# Shaping a minibinder around a cysteine in PTS subunit IIA

A cysteine sits midway along a helix in the target, PTS sugar transporter subunit IIA from an unclassified Amycolatopsis. A 63-residue minibinder lays two helices against this helix and the nearby loops. Every complex here is modelled, so structures and binding outcomes are predictions, not measurements.

Target: MVCTSHISHLAKRCEIPYGNIAETSFPAYRFPIPQRAPKNAEERTKMMSTRQSALTVHAVHLDVKVASRWEAVAHLGAELERTGAAHTGYADSLVARERRFSTYLGHGIAVPHALHTHDYLLTGEGIVFARFEAPIPWDDEEVSIAVAVAAPASAQVEILCRLTATFLNPGHLDTLATSADPAAIARILQHT

Starting binder: QKKEKEEEEERKIFEKKLKQLKEFSPEFVKKLKKNYGGMSEKEIEKKAEQFKILVMKLIPAIV

Computed backbone of the complex, before any changes:
């Protein structure tokens, strides 16, 4: 199980195969520690503090009607292409990524994003927000909100972390789930 | 050969993403304390662990 497997060394340490409930049972990674900065790495370990720059919200769509999870992901990817975040082909990357593992994050929310092999198609960064008219089946779950992300692999974790922190804020989540004002939704997402 | 190259590339990207998550976790704790000024340390730790679990779901599917 080599090329299609999960990250192989992690799977070996997990009692449960990677890609199911194993995320809650993953052992803590043991990075090589202590980390002494080599001379060149020392200069690079002064990473810029995470600059809280406004996240570009390319579109906010309410009452979206789609027939399936796959239409939802493809539609959001097409919106990233239409709004200038990426060239044609990026939506296919979102669909391919969703096929590998669900981007379901919990609370009725999915965060579709692309495979790193398609970073060359990016022309910008940012997100598209969609709230569906009716919940969409997503494996054994239902999704009412999808936030699609256009970002290179080097920025994806930061953006996903910022979005996740926003979704875990009950006041923000309530506004995202219920507001009829796209501008209010955009302001929350911009300042994630 | 091709499989071995893809596995190694996936491992490198996965490890980089884990490093980024580890670096971002303290920022999330700061946001919790700022946004939820009445939370106990135990509640903050629980939310921070929930945050890490949720983000970890998204990291493995790089290819």
């Amino acid at each position: 199980m080599v090329c299609t497997s999960h990250i192989s060394h992690l799977a070996k340490r997990c009692e449960i195969p990677y890609g199911n409930i194993a995320e809650t049972s993953f052992p803590a990674y043991r990075f090589p520690i202590p980390q002494r900065a080599p001379k060149n790495a020392e200069e690079r370990t002064k990473m810029m503090s995470t600059r809280q720059s406004a996240l570009t919200v390319h579109a906010v769509h309410l009452d979206v009607k789609v027939a399936s999870r796959w239409e939802a992901v493809a539609h959001l990817g097409a919106e990233l292409e239409r709004t200038g975040a990426a060239h044609t082909g990026y939506a296919d990357s979102l669909v391919a990524r969703e096929r590998r593992f669900s981007t379901y994050l919990g609370h009725g929310i999915a965060v579709p994003h692309a495979l790193h092999t398609h970073d060359y198609l990016l022309t910008g960064e940012g997100i598209v927000f969609a709230r569906f008219e009716a919940p969409i089946p997503w494996d054994d779950e239902e999704v009412s909100i999808a936030v699609a992300v256009a970002a290179p692999a080097s920025a994806q974790v930061e953006i996903l972390c910022r979005l996740t922190a926003t979704f875990l804020n009950p006041g923000h989540l309530d506004t995202l789930a219920t507001s009829a004002d796209p501008a209010a939704i955009a302001r929350i997402l911009q300042h994630t | 050969q091709k499989k071995e190259k893809e596995e190694e590339e996936e491992r490198k990207i996965f490890e980089k993403k884990l490093k980024q998550l580890k670096e971002f976790s303290p920022e999330f704790v700061k946001k919790l304390k700022k946004n939820y000024g009445g939370m106990s340390e135990k509640e903050i730790e629980k939310k921070a662990e929930q945050f890490k679990i949720l983000v970890m779901k998204l990291i493995p599917a790089i290819v």

Each design adds mutations to the template, meaning the best binder so far.

## E23A/F24M/K57M

In the binder's first helix, Glu23 has no steady contact and Phe24 rests on target Cys161 and Arg162. Lys57, in the second helix, grazes target Tyr104. Would these mutations make binding worse or better?

Prediction: Worse. No reliable pose emerges. Losing the Phe24 ring may matter, but the mutations cannot be judged separately.

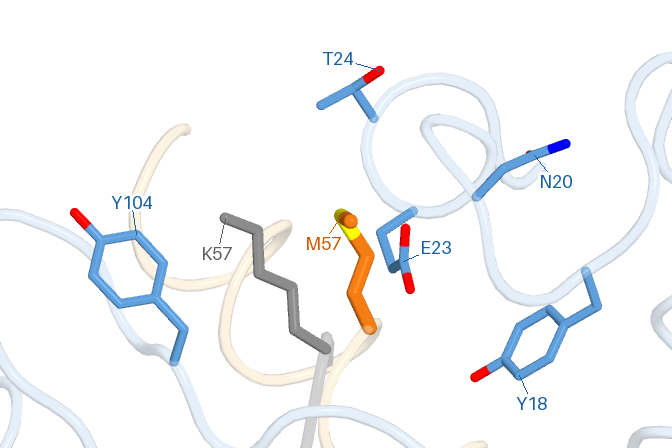
K57M overlaid on the template's pose near target Tyr18 and Tyr104, with the old side chain gray, the new one orange and target residues blue. The close-ups each come from a single predicted structure, whose polar contacts are dashed; a bond that most other predictions lack is treated as absent in the text.

## L54Y

Binder Leu54, in the second helix, nestles among target Leu105, Thr164 and Leu168. Does L54Y weaken or strengthen the association?

Prediction: It weakens it, leaving the placement uncertain. Tyrosine is probably too long and polar for this largely hydrophobic spot.

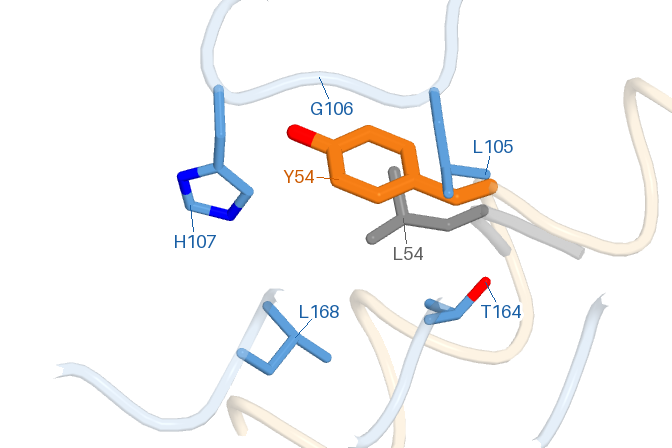
L54Y beside target Leu105, Thr164 and Leu168.

## F28Y/K57R/V63N

Binder Phe28 lies against target Ala165 and Leu168, while Lys57 brushes target Tyr104 and the terminal Val63 skims target Arg100. How does this variant compare with the template in affinity?

Prediction: It outperforms the template and replaces it. Tyr28 keeps Ala165, Arg57 lightly touches the target loop from Ser102 to Gly106, and Asn63 has no steady partner. As the pose shifts, binder Phe51 gains Ala165 and binder Tyr36 leaves target Asn169. No single mutation can take the credit.

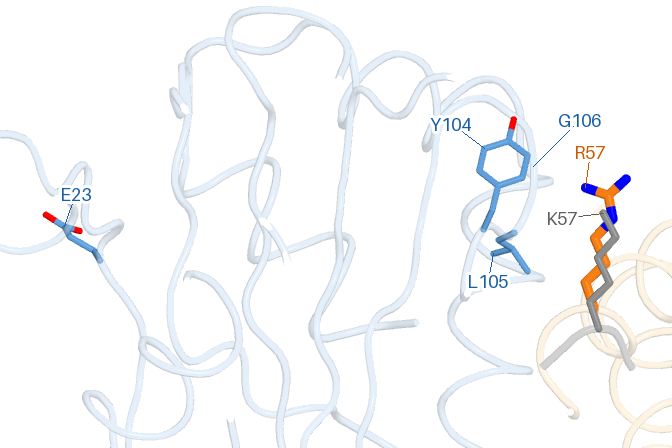
K57R beside target Tyr104, Leu105 and Gly106.

## F24Q

Binder Phe24 now covers target Glu158, Cys161 and Arg162. Were the binder to carry F24Q, how would it fare?

Prediction: Likely worse than the template. The binder has no dependable pose, perhaps because a flexible amide cannot replace a flat ring over the cysteine and the arginine's stem.

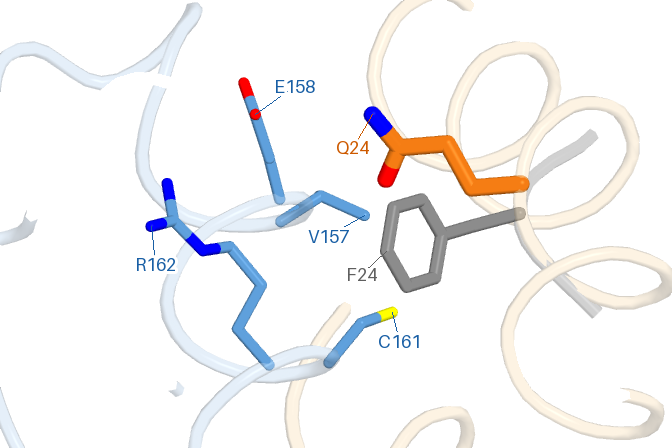
F24Q beside target Glu158, Cys161 and Arg162.

## K17Y

Lys17, in the binder's first helix, hydrogen-bonds to target Gln156 and leans on Val157. Is K17Y expected to raise or reduce affinity?

Prediction: It should raise it greatly, and this becomes the template. Tyr17 lies across target Ala153 and Val157, small nonpolar side chains that plausibly suit a ring. In the shifted pose, binder Glu10 hydrogen-bonds to target His116, Lys16 meets target Ser154, and Gln20 bonds to the Ala153 backbone. Binder Phe51 leaves target Leu168.

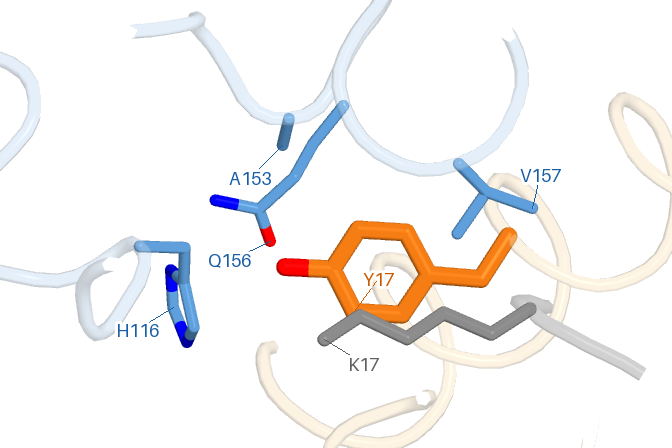
K17Y beside target Ala153, Gln156 and Val157.

## K16E/Q20N/R57G

Binder Lys16 touches target Ala153 and Ser154, and Gln20 hydrogen-bonds along the target backbone between Ala153 and Glu158. Binder Arg57 only skims the loop around target Tyr104. Would these mutations make binding worse or better?

Prediction: Much worse, with a different pose. Glu16 moves to target Cys161, Asn20 bonds to Thr164 and the Cys161 backbone, and the Gly57 backbone bonds to target Arg97. Asparagine may be too short for the original network, though the other mutations could contribute.

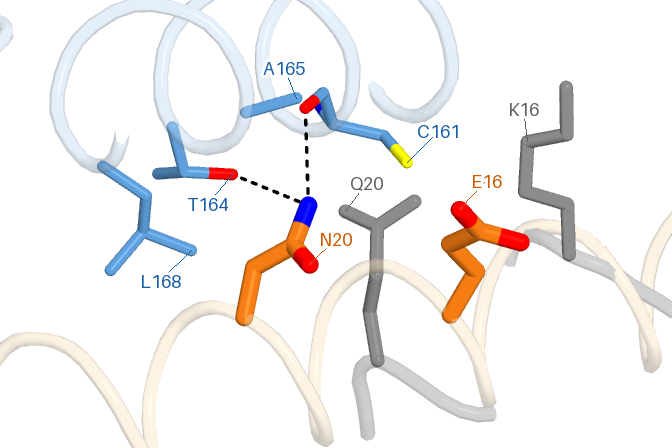
Q20N and K16E near target Cys161, Thr164 and Leu168, with the template overlaid on the new pose.

## P60Q

Pro60, just past the binder's second helix, sits against target Arg97 and His113. Does P60Q weaken or strengthen the association?

Prediction: It weakens it sharply, and no convincing pose remains. Proline probably supplies both compact packing and a rigid backbone for the tail.

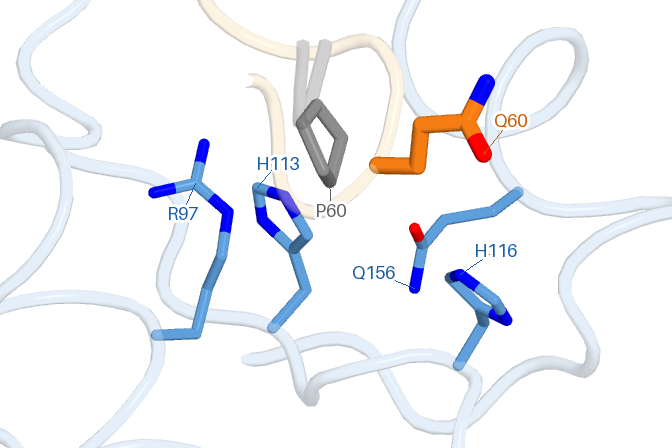
P60Q beside target Arg97 and His113.

## F24K

The binder's Phe24 ring lies on target Cys161 and Arg162. How does F24K compare with the template in affinity?

Prediction: It falls far short, with no settled placement. Lysine gives up the ring and may also be repelled by Arg162.

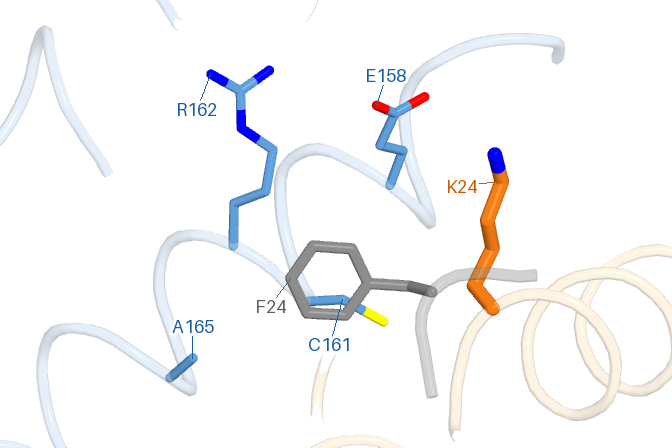
F24K beside target Glu158, Cys161 and Arg162.

## Q20R/F51L/L58A

Binder Gln20 bonds to the target backbone around Ser154, and Phe51 covers target Cys161, Thr164 and Ala165. Binder Leu58 fits among target Thr103, Leu105, Val111 and Leu160, its backbone bonding to Arg97 and His113. With these mutations, how would the binder fare?

Prediction: Likely far worse than the template, and without a trustworthy pose. Two hydrophobic anchors shrink while a neutral amide becomes a long cation, and any of these could be responsible.

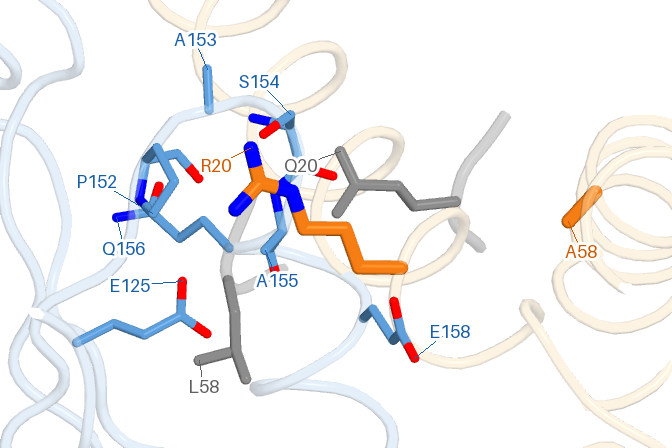
L58A and Q20R overlaid on the template's pose, with target Ala153, Ser154 and Glu158 among the residues drawn.

## F24W

Binder Phe24 sits over target Cys161 and Arg162. Is F24W expected to raise or reduce affinity?

Prediction: It should reduce it. Trp24 keeps both partners and adds target Glu158 and Ala165, but the pose shifts. Binder Phe51 regains target Leu168 while Lys16 loses Ser154. The larger ring may nudge the helix out of place, so broader contact need not mean better fit.

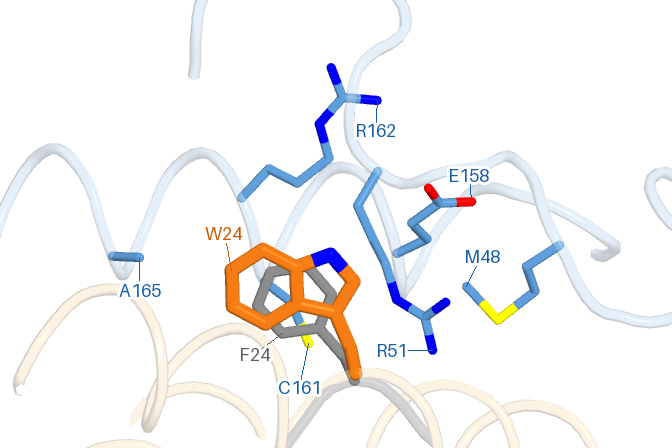
F24W near target Glu158, Cys161, Arg162 and Ala165, with the template overlaid on the new pose.

## Y17N/Q20E/F24K

Along the binder's first helix, Tyr17 covers target Ala153 and Val157, Gln20 bonds to the neighbouring target backbone, and Phe24 covers Cys161 and Arg162. Would these mutations make binding worse or better?

Prediction: Much worse, with no clear pose. F24K alone already does poorly, so the cost of losing the tyrosine ring or glutamine's hydrogen-bond donor cannot be read here.

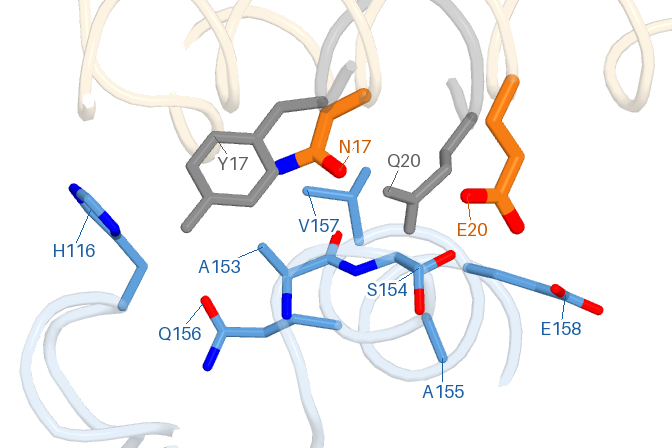
Q20E and Y17N overlaid on the template's pose near target Ala153 through Glu158.

## I13V/F24E/Y36W

Binder Ile13 touches target His116 and Ala153, and Phe24 meets Cys161 and Arg162. Tyr36, in the binder's connecting loop, grazes target Leu168 and Pro170. Does this variant weaken or strengthen the association?

Prediction: It weakens it greatly, and the placement is unresolved. Glutamate might pair with Arg162, but losing the ring is a likely cost, given the other results at 24. The accompanying mutations may also matter.

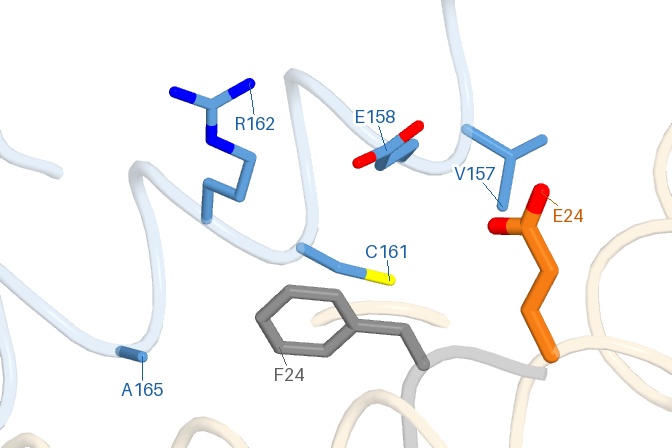
F24E beside target Glu158, Cys161 and Arg162.

## Y17R

Binder Tyr17 rests on target Ala153 and Val157. How does Y17R compare with the template in affinity?

Prediction: It falls far short. Arg17 bonds to target Gln156 and touches Val157, as lysine did. Binder Phe51 regains target Leu168, but Lys16 loses Ser154 and Gln20 loses Ala153 and Ala155. A ring seems to seat this helix better than a flexible cation does.

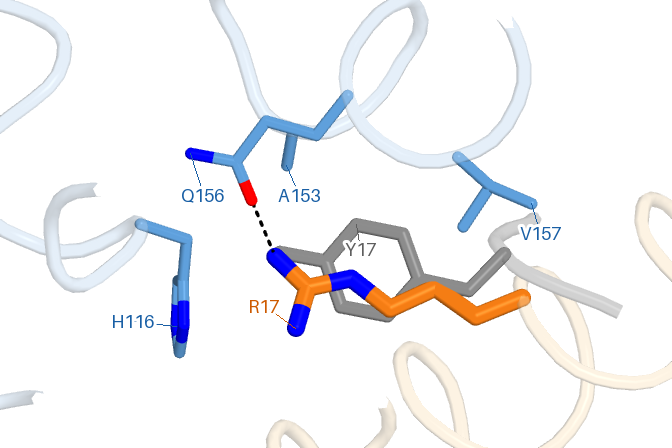
Y17R beside target Ala153, Gln156 and Val157.

## Q50Y

Gln50, in the binder's second helix, has no steady target partner. Were the binder to carry Q50Y, how would it fare?

Prediction: Likely better than the template, which it replaces. Tyr50 hydrogen-bonds to target His107 and lies against Leu168, so its hydroxyl and ring probably both help. With a shift in pose, binder Phe51 takes up Leu168 as Tyr28 releases it, and Arg57 bonds to the backbone of target Leu105.

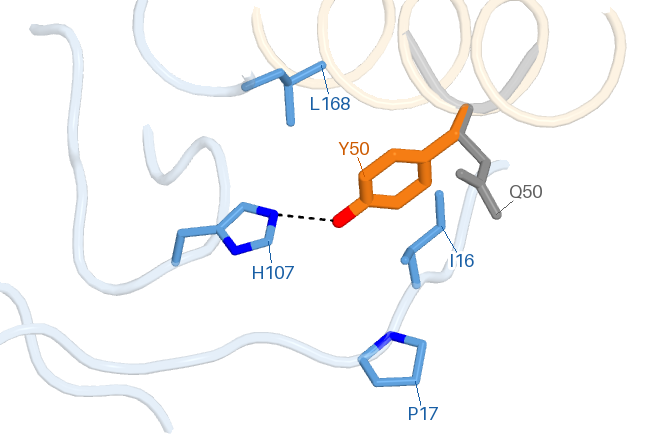
Q50Y near target His107 and Leu168, with the previous template overlaid on the new pose.

## E9D

Glu9, early in the binder's first helix, makes no lasting target contact. Is E9D expected to raise or reduce affinity?

Prediction: It should reduce it. The pose shifts, yet Asp9 has no steady partner either, so contacts do not explain the result. Aspartate's poorer fit in helices is one possibility.

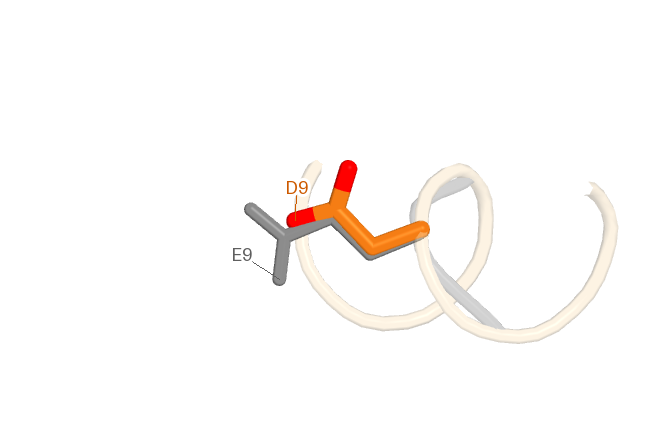
E9D with the template overlaid on the new pose and no target residue close enough to draw.

## E10I/I53Q/A61P

Binder Glu10 hydrogen-bonds to target His116, Ile53 brushes target Ile16, and Ala61 in the tail has no steady contact. Would these mutations make binding worse or better?

Prediction: Much worse. In a shifted pose, Ile10 only grazes target Arg100, Gln53 has no steady partner, and Pro61 meets target Phe101. The lost His116 bond may contribute, though its effect is not isolated.

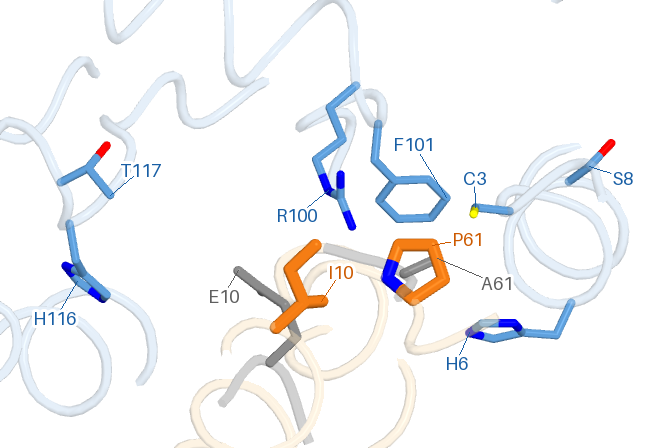
A61P and E10I near target Arg100, Phe101 and His116.

## The resulting binder

The best design carries K17Y/F28Y/Q50Y/K57R/V63N. Its modelled interface is confident, and it is predicted to bind far better than the starting binder.

Final binder: QKKEKEEEEERKIFEKYLKQLKEFSPEYVKKLKKNYGGMSEKEIEKKAEYFKILVMRLIPAIN

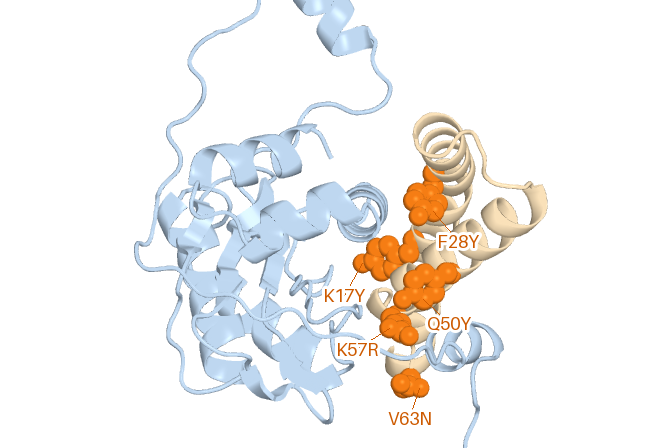
The whole final complex, with the target pale blue, the binder pale orange and side chains that differ from the start as orange spheres.

## What does this target want?

On the binder's first helix, the predictions favor tyrosine at 17 over target Ala153 and Val157, where it also bonds to Gln156 in the final model. They favor phenylalanine at 24 over Cys161 and Arg162. Gln20 bonds to the target backbone and Glu10 to His116; both look worth keeping, although neither is changed alone.

On the second helix and tail, they favor tyrosine at 50 reaching target His107 and Leu168, leucine at 54 between Leu105 and Leu168, and proline at 60 against Arg97. Binder Phe51, Val55 and Leu58 complete the hydrophobic face, though their individual importance is untested. Tyr28, Arg57 and Asn63 are favored only as a set.

The predictions disfavor lysine or arginine at 17, polar, charged or larger side chains at 24, tyrosine at 54 and glutamine at 60. Even away from the interface, aspartate at 9 is predicted to cost affinity.